# A minibinder against an Oceanobacter Hpt domain

A glutamate stands beside a patch of leucine, valine and methionine on the helical surface of this target, an Hpt domain-containing protein from Oceanobacter. Every structure and binding outcome described here came from computation rather than experiment.

Target sequence: MSSPVHFDADSLKLLKDVMEEEFDELIGLFVADSEERLPVMKAALQQQLAGELMSQAHSFKGASGNVCAVTLSEYNRQLEDHLRSASETSQYDWPLLTRLLDEVETEYLAVRRVIDDGL

Starting binder, 93 residues: KKKKKKKKKKKKKKKKKEKFLENKSYPVNDFIKEAKAIKKGDEEDEEELEELLEELEEALEEVGEKGDDEDIKRAIRILGRIIIKIFFIKKKN

Folding the sequences together gives this model.
Amino acid sequence: MSSPVHFDADSLKLLKDVMEEEFDELIGLFVADSEERLPVMKAALQQQLAGELMSQAHSFKGASGNVCAVTLSEYNRQLEDHLRSASETSQYDWPLLTRLLDEVETEYLAVRRVIDDGL
Amino acid sequence: KKKKKKKKKKKKKKKKKEKFLENKSYPVNDFIKEAKAIKKGDEEDEEELEELLEELEEALEEVGEKGDDEDIKRAIRILGRIIIKIFFIKKKN
């Protein structure tokens, strides 16, 4: 099984080079933010709070993009887009949304492993 | 002739700035919008964020004028510091 690209390597290298010592702080804040956000997203899904889940996916997409975590950002974009489309008819595919959030969490865990191994 | 030369230089400067802003690995435009939309209860955070946004605008002007590697690196560093500040502000709120 080929692994997906977790980070845009060229952009991440540039970000690391220009941020110098602040790069570790940036990554640490992203990790803390993500680990606070994921339980909120899971709770929102369980309670079928579609607006809250969409808002969280939007923010997670942005945060992921800021640290060049391009696949995590894309998965959050997909989750947000499905919620936005469903909001027009108030007809939500909760099994699909559950699968999409699982993909977000799985990708975050892969991103976290790469961070832990050393960027 | 002078008018035409000044117009061409201004158009070239806008093109360099737009190219930097369109780099999808650094979603600068979306990020600037988010930073400006953040409502802060802390006056010190609001001042610091405004100062960083002013520095970013100045750096983007320099990217448009010269666009060498140092100008680009400075802009990215300021953007990174804005990202850090936004994380802190959101944590408070």
């Amino acid at each position: 099984m080929s692994s997906p690209v977790h980070f845009d390597a060229d952009s991440l290298k540039l970000l690391k080079d220009v941020m110098e010592e602040e790069f570790d702080e940036l990554i640490g804040l992203f990790v803390a933010d993500s680990e606070e956000r994921l339980p909120v997203m899971k709770a929102a899904l369980q309670q079928q709070l579609a607006g809250e889940l969409m808002s969280q996916a939007h923010s997670f997409k942005g945060a992921s993009g800021n640290v060049c975590a391009v696949t995590l950002s894309e998965y959050n974009r997909q989750l947000e887009d499905h919620l936005r489309s469903a909001s027009e008819t108030s007809q939500y595919d909760w099994p699909l949304l559950t699968r999409l959030l699982d993909e977000v969490e799985t990708e975050y865990l892969a991103v976290r492993r790469v961070i832990d191994d050393g960027l | 002739k002078k008018k035409k030369k000044k117009k061409k230089k201004k158009k070239k400067k806008k093109k360099k700035k737009e190219k930097f802003l369109e780099n999808k690995s650094y979603p600068v435009n979306d990020f600037i919008k988010e930073a400006k939309a953040i409502k802060k209860g802390d006056e010190e955070d609001e001042e610091e964020l405004e100062e960083l946004l002013e520095e970013l605008e100045e750096a983007l002007e320099e990217v448009g004028e010269k666009g060498d590697d140092e100008d680009i690196k400075r802009a990215i560093r300021i953007l990174g510091r804005i990202i850090i500040k936004i994380f802190f502000i959101k944590k408070k709120n």

The binder laid its fourth helix across the patch and met the glutamate, target Glu22, with Arg77 and Arg81. Each round applied swaps to the reference, the best design up to that point, beginning with this one.

## Helix 4 and the target's Glu22

The first round put aspartate in place of binder Arg77, which formed a salt bridge with target Glu22 and hydrogen-bonded to the backbone of Val18 and Met19. Given this swap, the variant was expected to bind far more weakly than the reference. No reliable pose emerged, plausibly because one carboxylate now faced another.

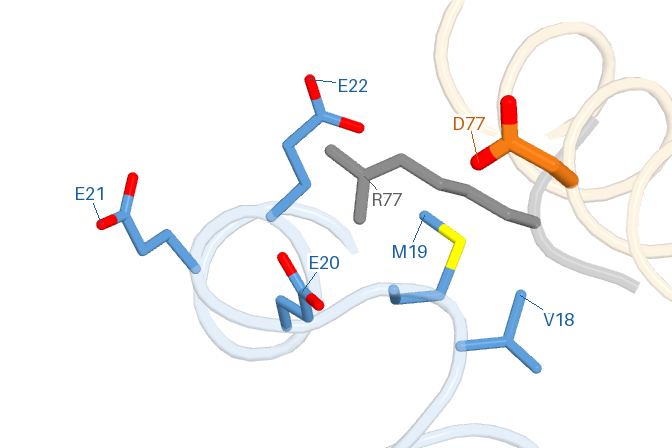
Aspartate in place of Arg77 near target Val18, Met19 and Glu22, with the old side chain gray, the new one orange and target residues blue. The close-ups each come from a single predicted structure, whose polar contacts are dashed; only those that persist from model to model count as bonds in the text.

Next came alanine in place of binder Ile76, which lay against target Leu14 and Val18, and valine in place of Ile83, which touched target Leu26 and Asn66. The predicted affinity trailed the reference by a wide margin. The pose was uncertain, although trimming both side chains may have left the hydrophobic contact underfilled.

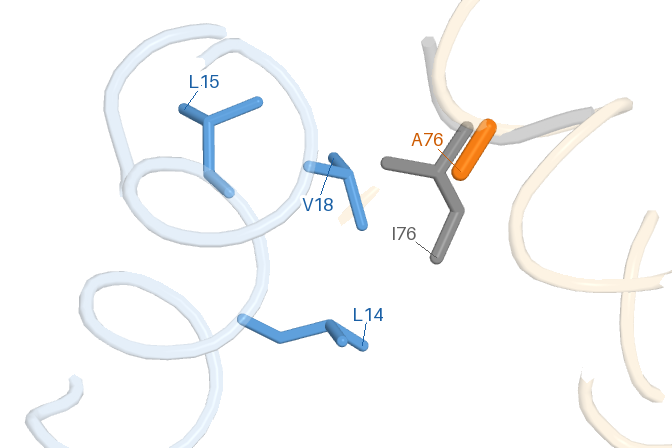
Alanine in place of Ile76, laid onto the earlier design's pose, with target Leu14, Leu15 and Val18.

Glutamine in place of binder Arg77, the partner of target Glu22, was paired with tyrosine in place of Ile84, which rested on target Leu26 and Leu29. The prediction was a large regression. With no dependable structure, lost charge and added bulk were both possible causes.

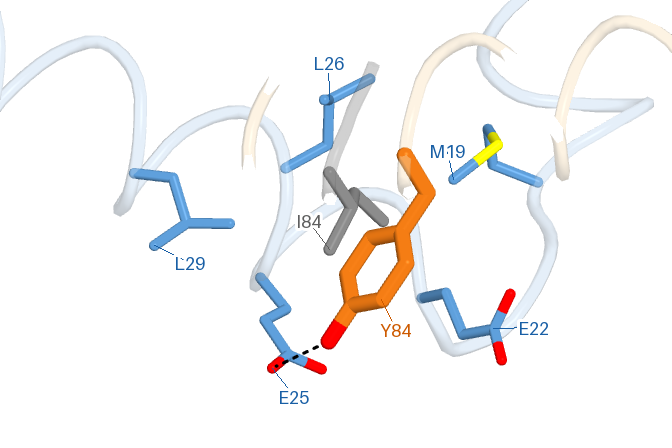
Tyrosine in place of Ile84, with target Met19, Leu26 and Leu29.

The following round put serine in place of binder Gly80, which grazed target Met19, and glutamate in place of Arg81, which was salt-bridged to target Glu22. Modelled binding greatly underperformed the reference, and the binder could not be placed with confidence. Charge repulsion or crowding by serine could have been responsible.

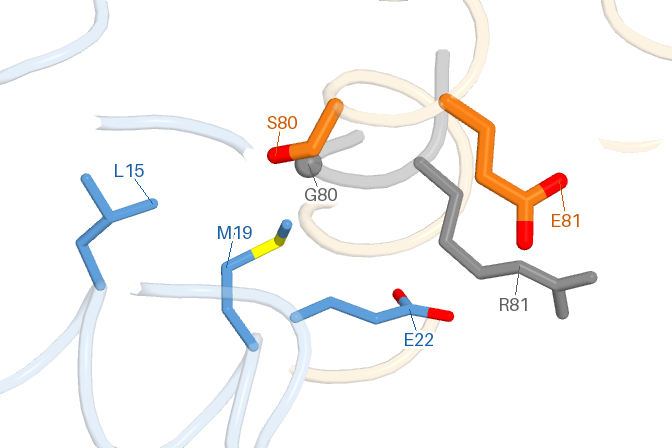
Glutamate in place of Arg81 and serine in place of Gly80, with target Leu15, Met19 and Glu22.

## The binder's loop and the hydrophobic patch

Binder Tyr26, in a loop, touched target Ser11 and Leu14 and hydrogen-bonded to the Ser11 backbone. Isoleucine in its place was combined with methionine in place of Gly80, beside target Met19. The predicted effect was much weaker binding. No pose was well supported, but isoleucine lacks tyrosine's hydroxyl, and methionine needs much more room than glycine.

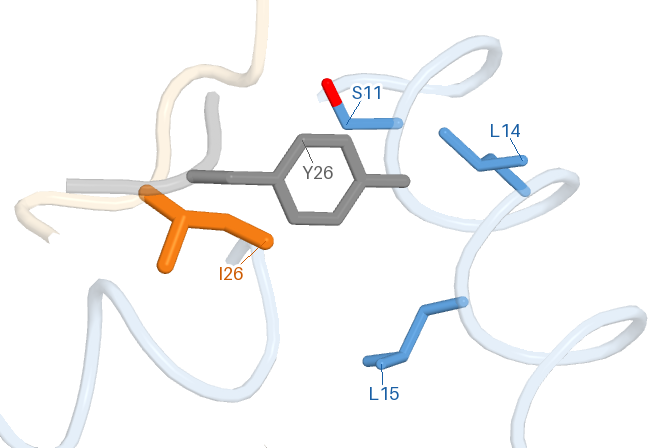
Isoleucine in place of Tyr26, with target Ser11, Leu14 and Leu15.

Methionine in place of binder Ile76, over target Leu14 and Val18, came with threonine in place of Ile84, over target Leu26 and Leu29. The computed verdict was an impaired binder, its position unresolved. A flexible chain might have fitted poorly at 76, or a hydroxyl might have been unwelcome among the leucines.

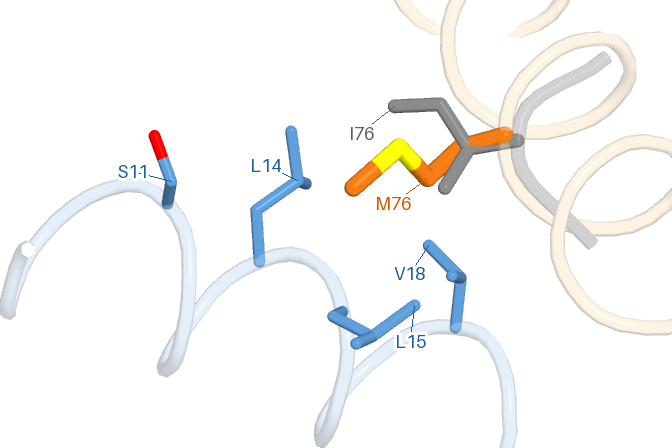
Methionine in place of Ile76, with target Ser11, Leu14, Leu15 and Val18.

Another round put valine in place of binder Arg77, which reached target Glu22, and leucine in place of Gly80, next to target Met19. This variant was expected to fall far short of the reference. It gave no trustworthy pose, and the extra hydrophobic surface apparently did not offset losing a charge or filling the space at 80.

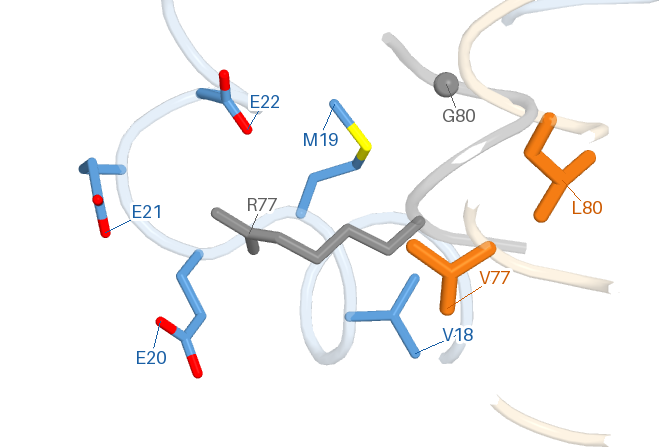
Valine in place of Arg77 and leucine in place of Gly80, laid onto the earlier design's pose, with target Val18, Met19 and Glu22.

Valine in place of binder Ile83, against target Leu26 and Asn66, was then joined by aspartate in place of Lys91, which had no lasting target contact. Predicted affinity roughly equalled the reference, and neither swap was kept. Val83 held the same partners, while Asp91 sat near the like charge of target Glu36. This tolerance of valine suggested that alanine at 76 had been the main liability in the second round.

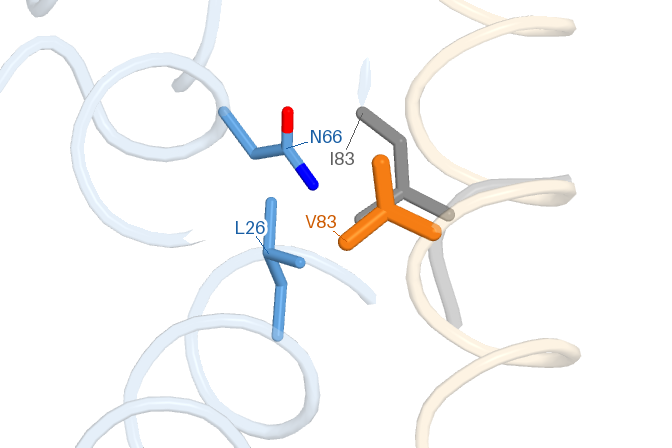
Valine in place of Ile83, with target Leu26 and Asn66.

Arginine in place of binder Tyr26, beside target Ser11 and Leu14, accompanied histidine in place of Phe87, which lay on target Leu29, Phe30 and Asp33. The pair was computed to be a step backward. Its contacts were uncertain, but both swaps brought more polar groups to partly hydrophobic surfaces.

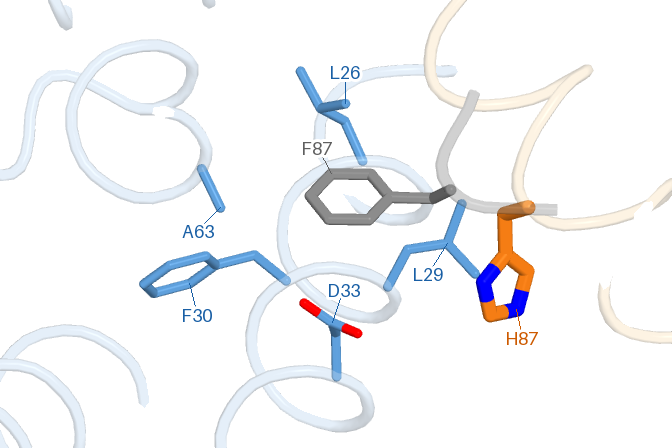
Histidine in place of Phe87, with target Leu29, Phe30 and Asp33.

Isoleucine in place of binder Tyr26, the contact for target Ser11 and Leu14, returned with methionine in place of Arg77, the partner of target Glu22. Modelled binding underperformed the reference, without a settled pose. Methionine offered a long chain but no charge, although the missing tyrosine could equally have mattered.

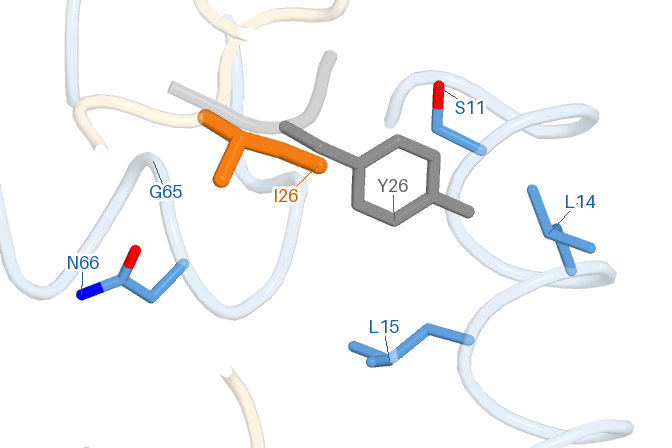
Isoleucine in place of Tyr26, with target Ser11, Leu14, Gly65 and Asn66.

## The borders of the patch

Binder Ser25 hydrogen-bonded to target Asp8 and Ser11. Aspartate in its place was tried with valine in place of Ile84, over target Leu26 and Leu29. The predicted effect was a steep loss of binding. No convincing complex emerged; Asp25 might have repelled target Asp8, or valine might have been too short to cover the leucines.

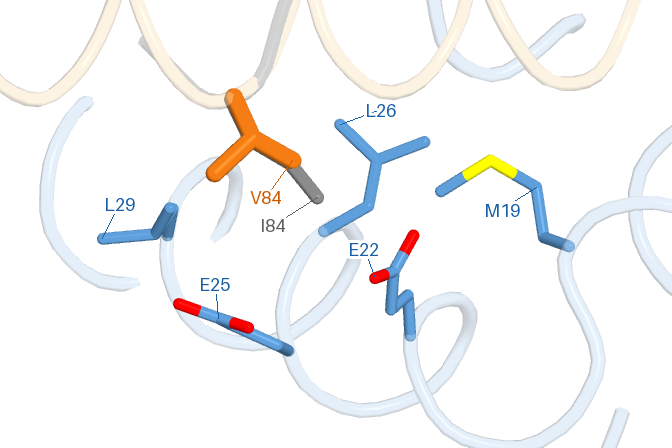
Valine in place of Ile84, with target Met19, Leu26 and Leu29.

Valine in place of binder Ile83, at target Leu26 and Asn66, was next paired with leucine in place of Ile84, at target Leu26 and Leu29. The computed verdict was an equivalent binder, so the reference stood. Val83 retained its partners, and Leu84 kept target Leu26 while trading Leu29 for Glu22 and Glu25. Preserving size and hydrophobicity at 84 may have sufficed.

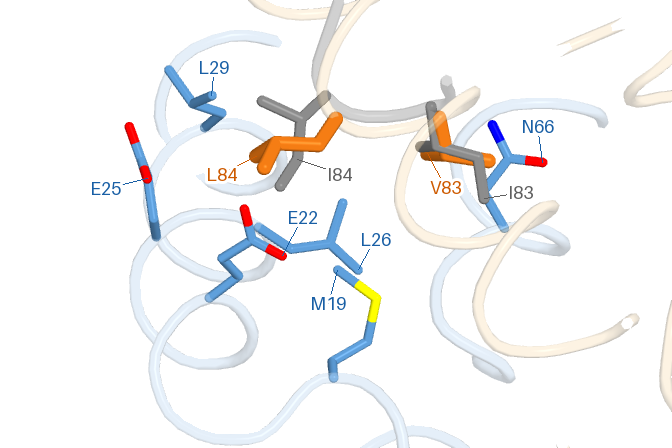
Leucine in place of Ile84 and valine in place of Ile83, with target Glu22, Glu25, Leu26, Leu29 and Asn66.

Valine in place of binder Ile76, on target Leu14 and Val18, came with tryptophan in place of Phe87, on target Leu29, Phe30 and Asp33. The variant was expected to bind about as well as the reference and was not adopted. Val76 added target Leu15, and Trp87 gained target Leu26 and Ala63 but left Asp33. Binder Tyr26 lost its hold on target Ser11, so gains and losses may have cancelled.

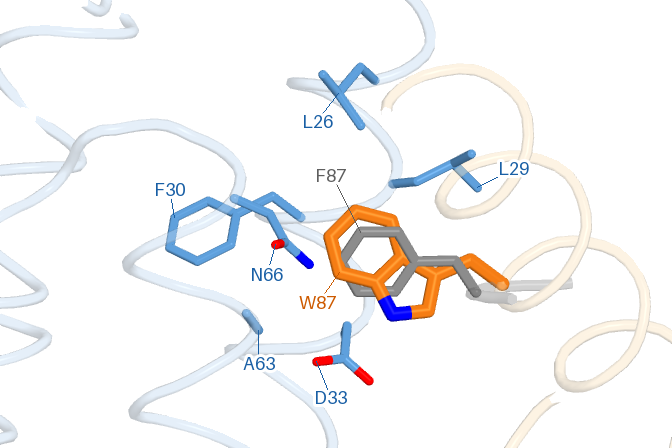
Tryptophan in place of Phe87, with target Leu26, Leu29, Phe30, Asp33 and Ala63.

Glycine in place of binder Ser25 removed the hydroxyl beside target Asp8 and Ser11. Predicted affinity matched the reference, which remained unchanged. Gly25 made no consistent contact and Tyr26 no longer lay against target Ser11, while Arg77 gained a salt bridge to target Glu20. The serine's hydrogen bonds appeared dispensable.

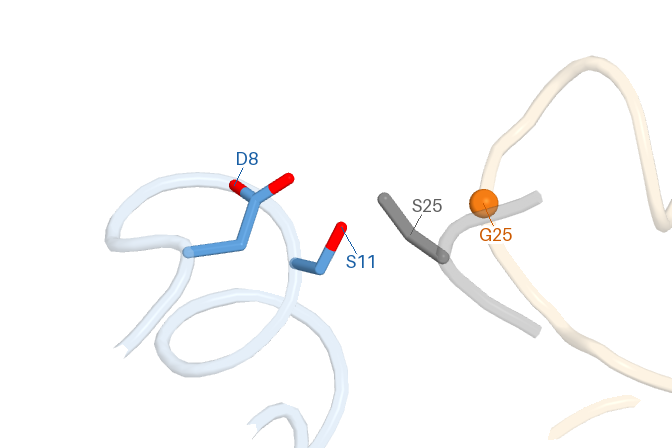
Glycine in place of Ser25, with target Asp8 and Ser11.

## Along the face of helix 4

Lysine in place of binder Arg77 altered the side chain that bonded to target Glu22 and the backbone of Val18 and Met19. The prediction was an improvement, and this variant became the reference. Lys77 simply rested on target Val18, with neither the salt bridge nor the hydrogen bonds, so the contacts did not explain the gain. Unlike the other replacements here, lysine kept a positive charge, which probably suited the acidic surroundings.

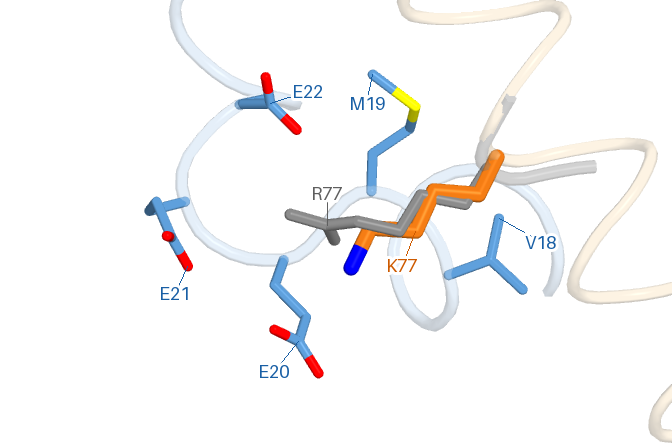
Lysine in place of Arg77, with target Val18, Met19, Glu20 and Glu22.

On this Lys77 background, lysine in place of binder Glu70, which made no regular target contact, was combined with threonine in place of Ile76, on target Leu14 and Val18. Modelled binding outperformed the reference, and both swaps were carried forward. Thr76 added target Leu15, as valine had, and Lys70 stayed out of contact. Binder Pro27 lost its contact with target Gly65, and Lys73 with Leu14. A compact branched residue may have fitted well, or the charge reversal may have complemented the acidic target; the two were not separated.

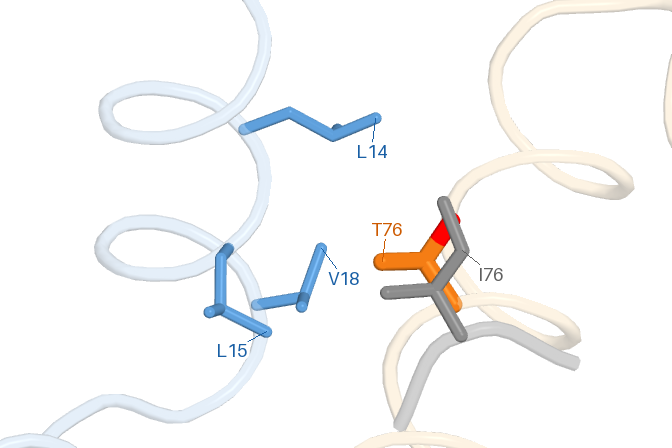
Threonine in place of Ile76, with target Leu14, Leu15 and Val18.

Aspartate in place of binder Pro27, now a loop residue without a steady partner, came with leucine in place of Phe87, which in this reference touched target Leu26, Leu29, Phe30, Asp33 and Ala63. The predicted effect was much stronger binding, and the variant became the reference. Leu87 touched only target Leu29 and Asp33, and Asp27 had no steady contact. Binder Ser25 and Tyr26 gained target Gly65, Tyr26 left Ser11 and Cys68, and binder Glu34 hydrogen-bonded to target His58. The smaller side chain or the proline-free loop may have let the binder reseat itself.

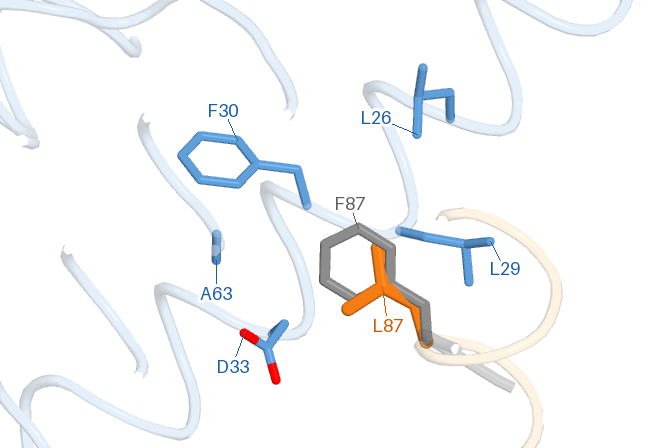
Leucine in place of Phe87, with target Leu26, Leu29, Phe30, Asp33 and Ala63.

Methionine in place of binder Gly80, which brushed target Met19 and Leu26, was then tested alone. The computed verdict was a severely impaired binder with no reliable pose, and the swap was discarded. Helix 4 probably approached the target too closely here to admit a side chain, consistent with every earlier variant at this position.

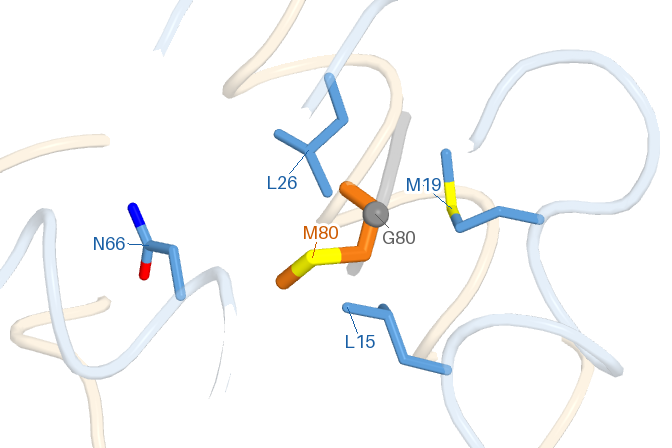
Methionine in place of Gly80, with target Leu15, Met19, Leu26 and Asn66.

## The whole interface

The best design carried Asp27, Lys70, Thr76, Lys77 and Leu87. It was predicted to bind far better than the starting design, with a confidently modelled interface.

Final binder: KKKKKKKKKKKKKKKKKEKFLENKSYDVNDFIKEAKAIKKGDEEDEEELEELLEELEEALEEVGEKGDDKDIKRATKILGRIIIKILFIKKKN

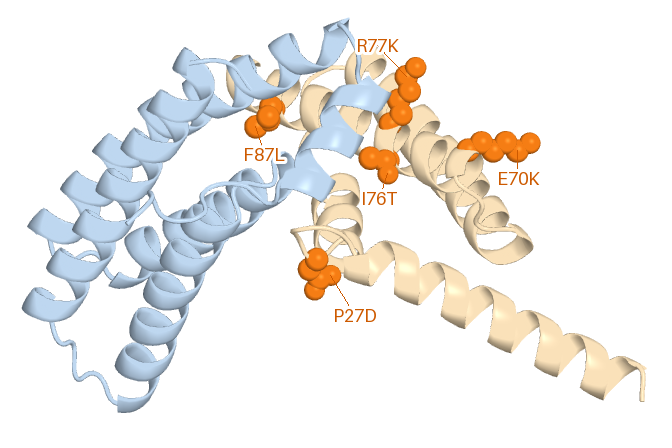
The final complex, with the target pale blue, the binder pale orange and side chains that differ from the start as orange spheres.

The predictions favored a close-lying helix 4 with modest side chains over the target's hydrophobic patch. Binder position 76 suited a β-branched residue against target Leu14, Leu15 and Val18, and position 80 suited only glycine among those tried. Position 83 accepted isoleucine or valine against target Leu26 and Asn66, and 84 accepted isoleucine or leucine over Leu26. At 87, leucine on target Leu29 and Asp33 served without an aromatic ring.

Around that core, the models favored positive charge, with binder Lys77 over target Val18, Arg81 paired with target Glu22 and Lys90 with target Asp33. Binder Tyr26 and Phe31 covered target Asn66, and binder Glu34 met target His58. The predictions argued most clearly against an acid at 77 and bulk at 80. On the weaker evidence of paired swaps, they also discouraged an acid at 25 or 81, loss of Tyr26, alanine or methionine at 76, histidine at 87, and shorter, polar or aromatic residues at 84.